# Shaping a minibinder against a PadR-family regulator

The target was a transcription regulator PadR N-terminal domain-containing protein from Bacillota.

Target sequence: MDKSQMMKGILEGCILKIIDKSETYGYEIVEQLQRYGFADVKEGTLYPLLLRLEKKGLIAATFKPSPLGPKRKYYNLTEPGKEYVAGFYEVWNEVKQTVEEIFSEEAER

Starting minibinder, 85 residues: SLITEDEVTAILEELAEQYAGLILKNRNDERFDLKEMYSEFAQFMREIAVTGMLAEDATDEEIDALYERLEPIFDEQLEKLKAKV

In silico complex, binder last:
Amino acid sequence: MDKSQMMKGILEGCILKIIDKSETYGYEIVEQLQRYGFADVKEGTLYPLLLRLEKKGLIAATFKPSPLGPKRKYYNLTEPGKEYVAGFYEVWNEVKQTVEEIFSEEAER
Amino acid sequence: SLITEDEVTAILEELAEQYAGLILKNRNDERFDLKEMYSEFAQFMREIAVTGMLAEDATDEEIDALYERLEPIFDEQLEKLKAKV
Repeated sequence: MDKSQMMKGILEGCILKIIDKSETYGYEIVEQLQRYGFADVKEGTLYPLLLRLEKKGLIAATFKPSPLGPKRKYYNLTEPGKEYVAGFYEVWNEVKQTVEEIFSEEAER
Repeated sequence: SLITEDEVTAILEELAEQYAGLILKNRNDERFDLKEMYSEFAQFMREIAVTGMLAEDATDEEIDALYERLEPIFDEQLEKLKAKV
């Protein structure tokens, strides 16, 4: 089992948190995900997720000038997006606690 | 109104020509980043396909199915762009 397979169900929450930290655009998100160890995340995975998040109203796009002519599509979290990130992190902590309890020598019930 | 896969493919070929022109024009500029140009191209290909081929209220499942079906076309267009530059 590799990290990418295990992380498949949480990638959206991670992307939303990256956008929450600062206004950013797609290529920068790819670079950040790769630095965090999502080395297998490519444009074919990322851009469908960004479109989905935008259609759900969790992120909003703003076009800004770029140095070489084409405008860049920058993303920010909406208020629903901020609430989603907080909810995602809460659920993640519950899952993390459950897995740690199951793997411990003294599981609680 | 919605457009066909063949119509989308023609639009993507035109986009590839436009990006090839931008790359060849700017590749010696110190601010130029080839990987970013390919990433932007990949983004706009996908947005054109969804906007052109699916209704605005398309479900996540319909969007995912479209991307799976079109992935070979997206790969081909990126290879064509790379071959032009």

The site on the target comprised a helical surface bearing Y27, E43, Y47 and R52, a strand carrying R72 and K73, and a loop running from P67 to P70. The binder's first helix and the loop after it faced that target loop, its second helix crossed the middle of the site, and its third lay near target P48 and R52.

All structures and binding effects here were model predictions, and experiments might show otherwise. Each mutant was built from and compared with the template, the best design up to that point.

## Across the three helices

N26→F, in the first helix, was predicted to be strongly deleterious. The asparagine had rested against target L68, and the mutant could not be placed reliably on the target. The old contact alone did not explain so large an effect.

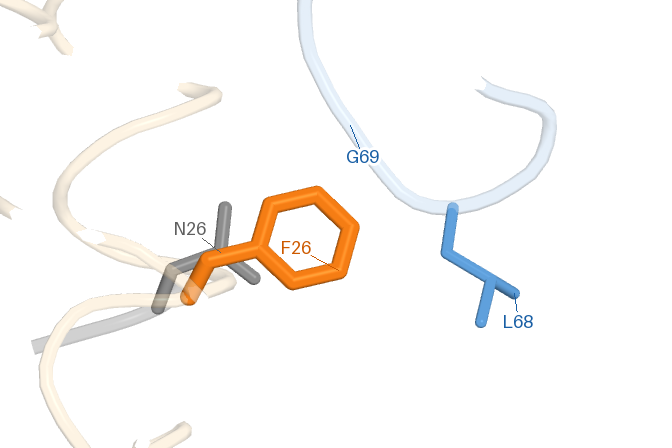
N26→F beside target L68 and G69, with the old side chain gray, the new one orange and target residues blue. Each close-up shows one of several predicted models, with close polar atoms joined by dashes; the text follows the consensus of the predictions, so the two can differ.

R46→K, in the second helix, was predicted to weaken binding greatly. The arginine had only grazed target E43, G44 and Y47, and lysine preserved its charge, so the contacts offered little reason why the modelled complex became uncertain.

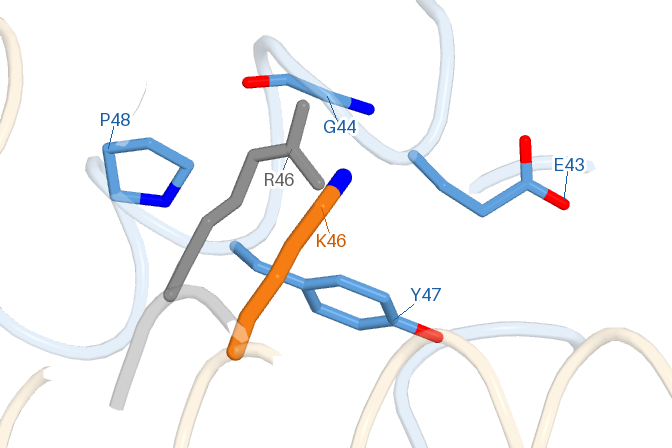
R46→K near target E43, G44, Y47 and P48.

For D60→E/Y67→F, in the third helix, the prediction was also strongly deleterious. D60 had formed a salt bridge with target R52, and Y67 had leaned on target P48. No dependable binding mode emerged, and the effects of lengthening the acid and removing the hydroxyl could not be separated.

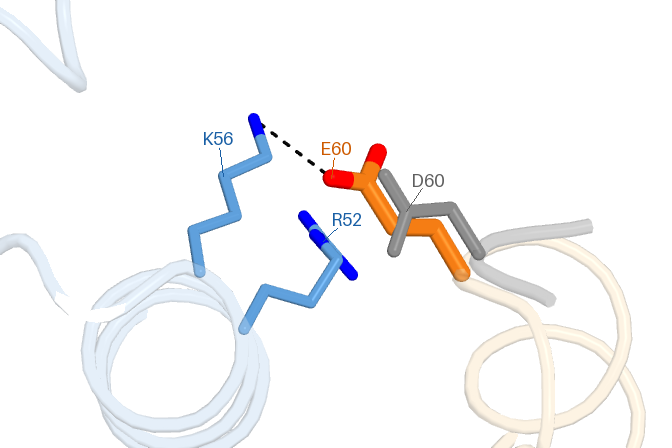
D60→E near target R52 and K56.

## The target loop and its neighboring strand

L22→W/E40→D was predicted to strengthen binding. In the first helix, L22 had scarcely reached target P70, whereas the larger tryptophan settled against it, as aromatic rings often do with proline. In the second helix, aspartate made a salt bridge to target R72, which glutamate had only brushed. Binder M37 also gained contact with target P70. Either replacement could have supplied the benefit, and both entered the template.

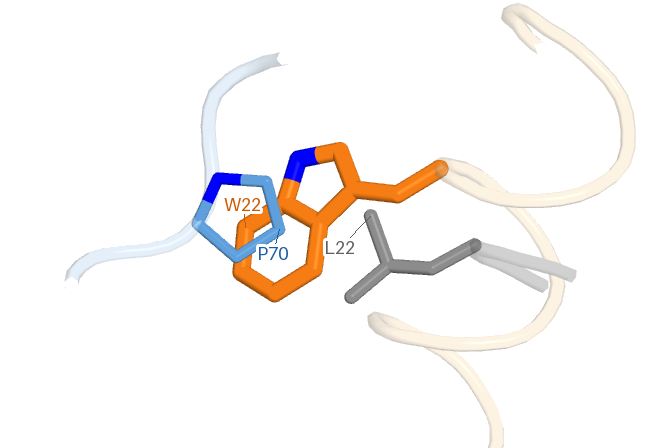
L22→W beside target P70.

N26→Y was predicted to be neutral, and the template stayed unchanged. Here the asparagine had hydrogen-bonded to the backbone of target L68. Tyrosine gave up that bond but still lay against the leucine, its broader surface perhaps compensating.

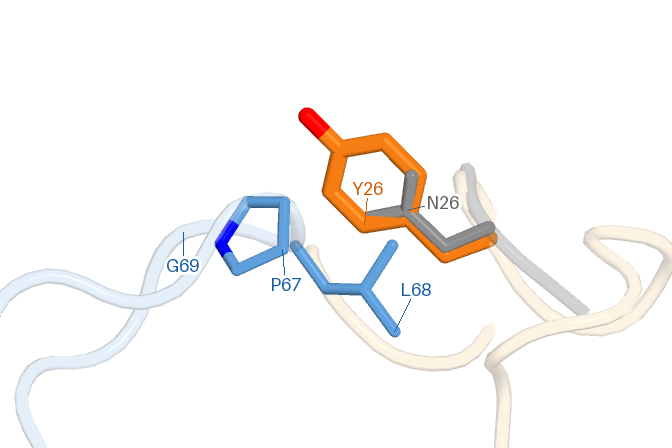
N26→Y near target P67, L68 and G69.

In the binder's first loop, D29→I/R31→L left predicted binding about the same and was not retained. Isoleucine touched target L68 as aspartate had, while position 31 remained on the fringe. Simply making these side chains hydrophobic seemed to offer little.

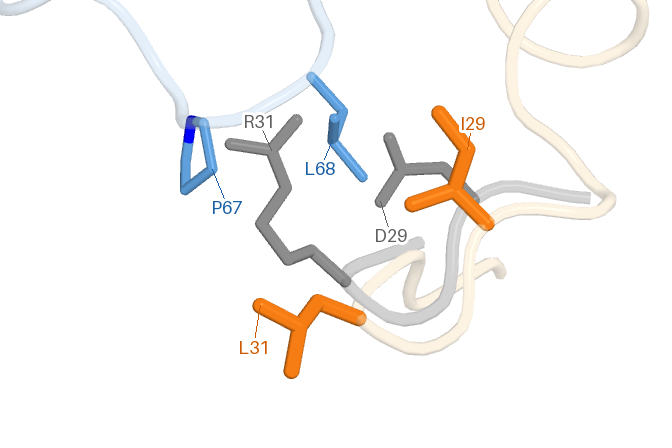
D29→I/R31→L opposite target P67 and L68.

## The second helix and its flanks

S39→R was predicted to weaken binding sharply. The serine had nestled against target Y27 and E43, hydrogen-bonding to target E43 and Y47. Arginine yielded no trustworthy complex despite the nearby acid, which suggested too little room for a long side chain.

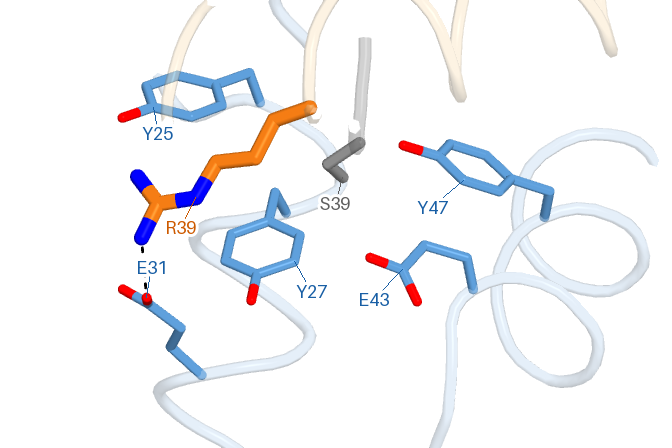
S39→R among target Y27, E43 and Y47.

N26→V/S39→K was likewise predicted to be strongly deleterious, leaving the binder's placement uncertain. Valine lacked the amide that had bonded to the backbone of target L68, and lysine put another long, positive side chain at position 39. Crowding there would fit the arginine result, although valine might have contributed.

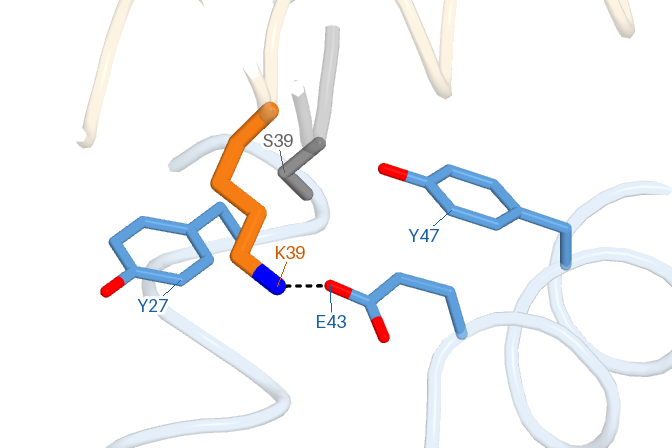
S39→K near target Y27, E43 and Y47.

K35→T/D64→E was predicted to weaken binding. Threonine preserved the second helix's contact with target Y27, but in the third helix glutamate lost the salt bridge to target R52 and found no stable partner. Binder I63 also lost contact with target L51. The acid's length may have mattered, though it was not tested alone.

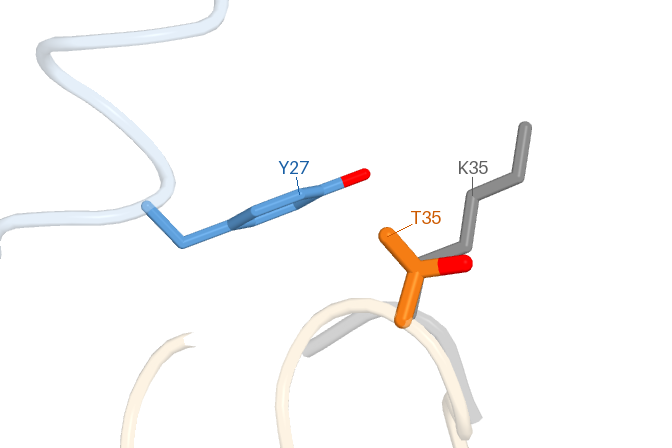
K35→T beside target Y27.

The mutant R31→F/Q43→Y was predicted to be deleterious. Position 31, already marginal, had no lasting target contact as phenylalanine. In the second helix, tyrosine still touched target Y47 and reached target G26 and E43, but gave up glutamine's contact with target K73 and hydrogen bond to target Y75. Binder S39 also lost a hydrogen bond to target Y47. Which replacement did the harm remained open.

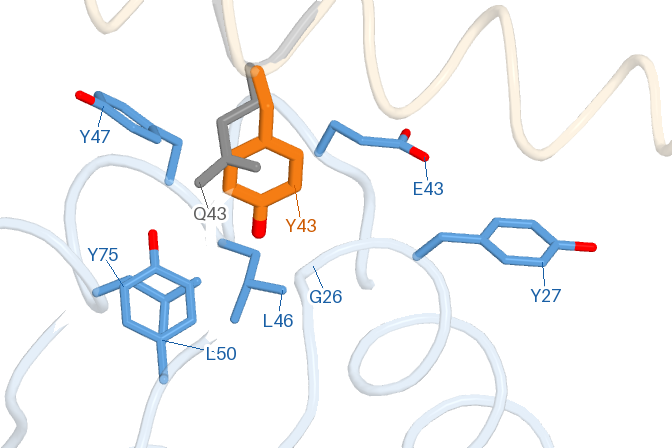
Q43→Y among target G26, E43, Y47 and Y75.

D64→P was predicted to weaken binding severely, and no reliable complex resulted. Proline removed the charge that had paired with target R52. Lacking a backbone amide hydrogen, it may also have distorted the third helix.

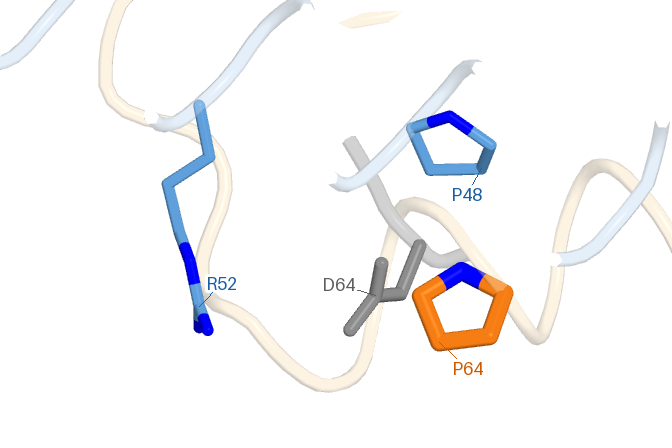
D64→P near target P48 and R52.

## Around target R72 and P70

For E36→D/D40→K, the predicted effect was strongly deleterious. Both original acids had formed salt bridges with target R72, and E36 had also hydrogen-bonded to target Y25. Shortening one acid and reversing the other's charge plausibly disrupted this arrangement, but the mutant's placement was too uncertain to show how.

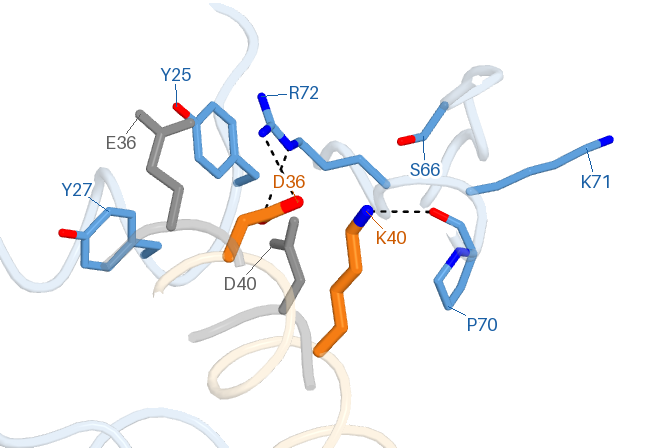
E36→D/D40→K near target Y25, Y27 and R72.

Y19→F/Q43→R was predicted to weaken binding greatly, with no convincing binding mode. Y19, in the first helix, had lain against target P70, and phenylalanine retained its ring. Arginine was the likelier cause, since it brought positive charge near target K73, but neither replacement was isolated.

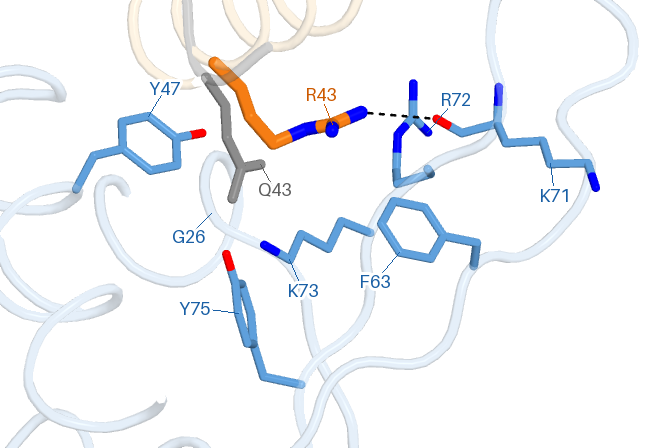
Q43→R near target Y47, R72, K73 and Y75.

Y19→L/F32→I was predicted to be neutral and was not carried forward. Leucine maintained the contact with target P70, and isoleucine, in the binder's loop, that with target L68. Binder W22 shifted from target P70 to L68, while binder N26 lost its hydrogen bond to the target backbone. This edge apparently tolerated more than one hydrophobic arrangement.

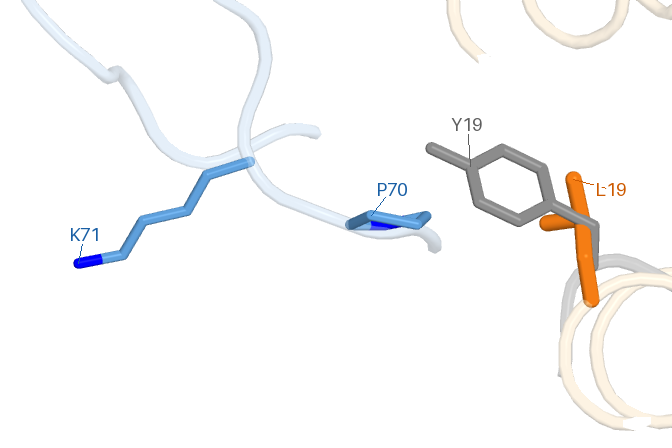
Y19→L beside target P70 and K71.

## Around target Y47

Q43→F was predicted to be strongly beneficial and joined the template. Phenylalanine gave up the hydrogen bond to target Y75 but fitted against target G26, V30, E43, L46 and Y47. Nearby, binder D33 gained a hydrogen bond to target Y27, and binder K35 a salt bridge to target E31.

Filling a largely nonpolar recess probably outweighed the lost polar contacts. The earlier tyrosine had not engaged target V30 or L46, perhaps because its hydroxyl was costly to bury, although that mutant also carried R31→F.

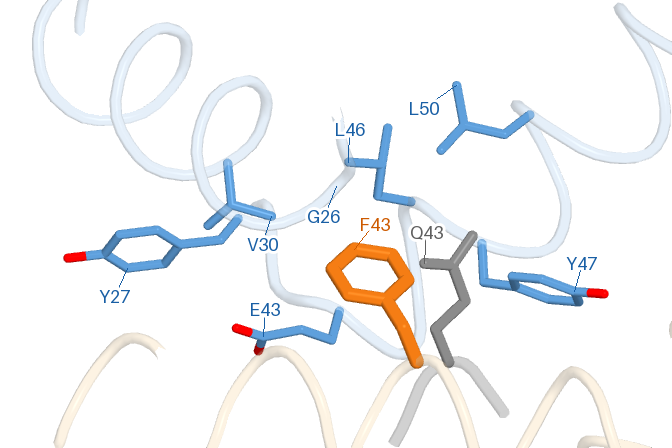
Q43→F among target G26, V30, E43, L46 and Y47.

N26→F/Y67→L was predicted to strengthen binding, and both replacements were kept. F26 rested on target L68 without the former hydrogen bond, while L67 touched target Y47 and P48 as tyrosine had. These contacts did not readily explain the gain. Because N26→F alone had fared far worse in the starting design, either its effect depended on the surrounding sequence or leucine outweighed it.

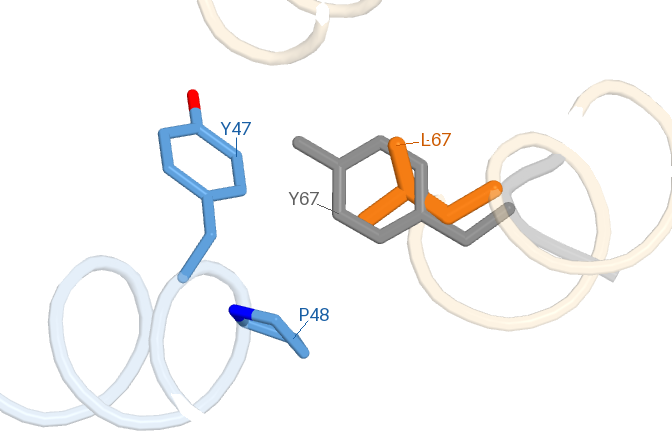
Y67→L beside target Y47 and P48.

A42→G/F43→G was predicted to be strongly deleterious. Alanine's contact with target E43 and the ring's extensive packing disappeared, leaving both glycines only skimming target Y47. The bonds from binder D33 and K35 to target Y27 and E31 were lost too. Emptying the recess was a likely cause, and adjacent glycines may also have loosened the helix.

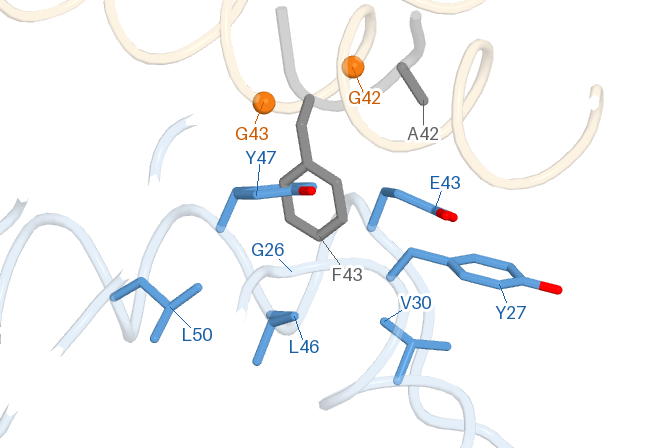
A42→G/F43→G near target V30, E43, L46 and Y47.

## The whole interface

The best design carried L22→W/N26→F/E40→D/Q43→F/Y67→L. Its interface was modelled with confidence, and it was predicted to bind far better than the start.

Final sequence: SLITEDEVTAILEELAEQYAGWILKFRNDERFDLKEMYSDFAFFMREIAVTGMLAEDATDEEIDALLERLEPIFDEQLEKLKAKV

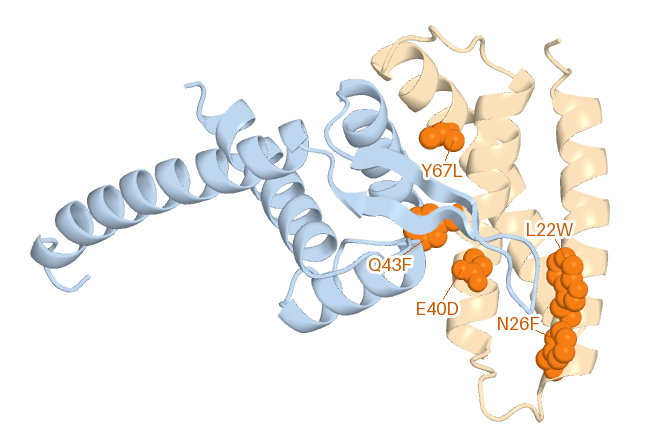
The final complex, with the target pale blue, the binder pale orange and side chains that differ from the start shown as orange spheres.

The predictions most clearly favored phenylalanine at binder position 43, seated among target V30, L46 and Y47. Around it, they favored a small, hydrogen-bonding serine at 39, arginine at 46, and glutamate at 36 with aspartate at 40 facing target R72.

Along the target's L68 and P70, the preferred design offered tryptophan at 22 and phenylalanine at 26. Its third helix offered leucine at 67 against target Y47 and P48, and retained aspartates at 60 and 64 near target R52. These preferences, like those at 36 and 40, rested mostly on paired replacements and were less certain.

The predictions disfavored designs with long, positive side chains at 39, 40 or 43, adjacent glycines in the second helix, or proline at 64. They also argued against assuming that a conservative replacement, such as lysine for arginine, would be harmless.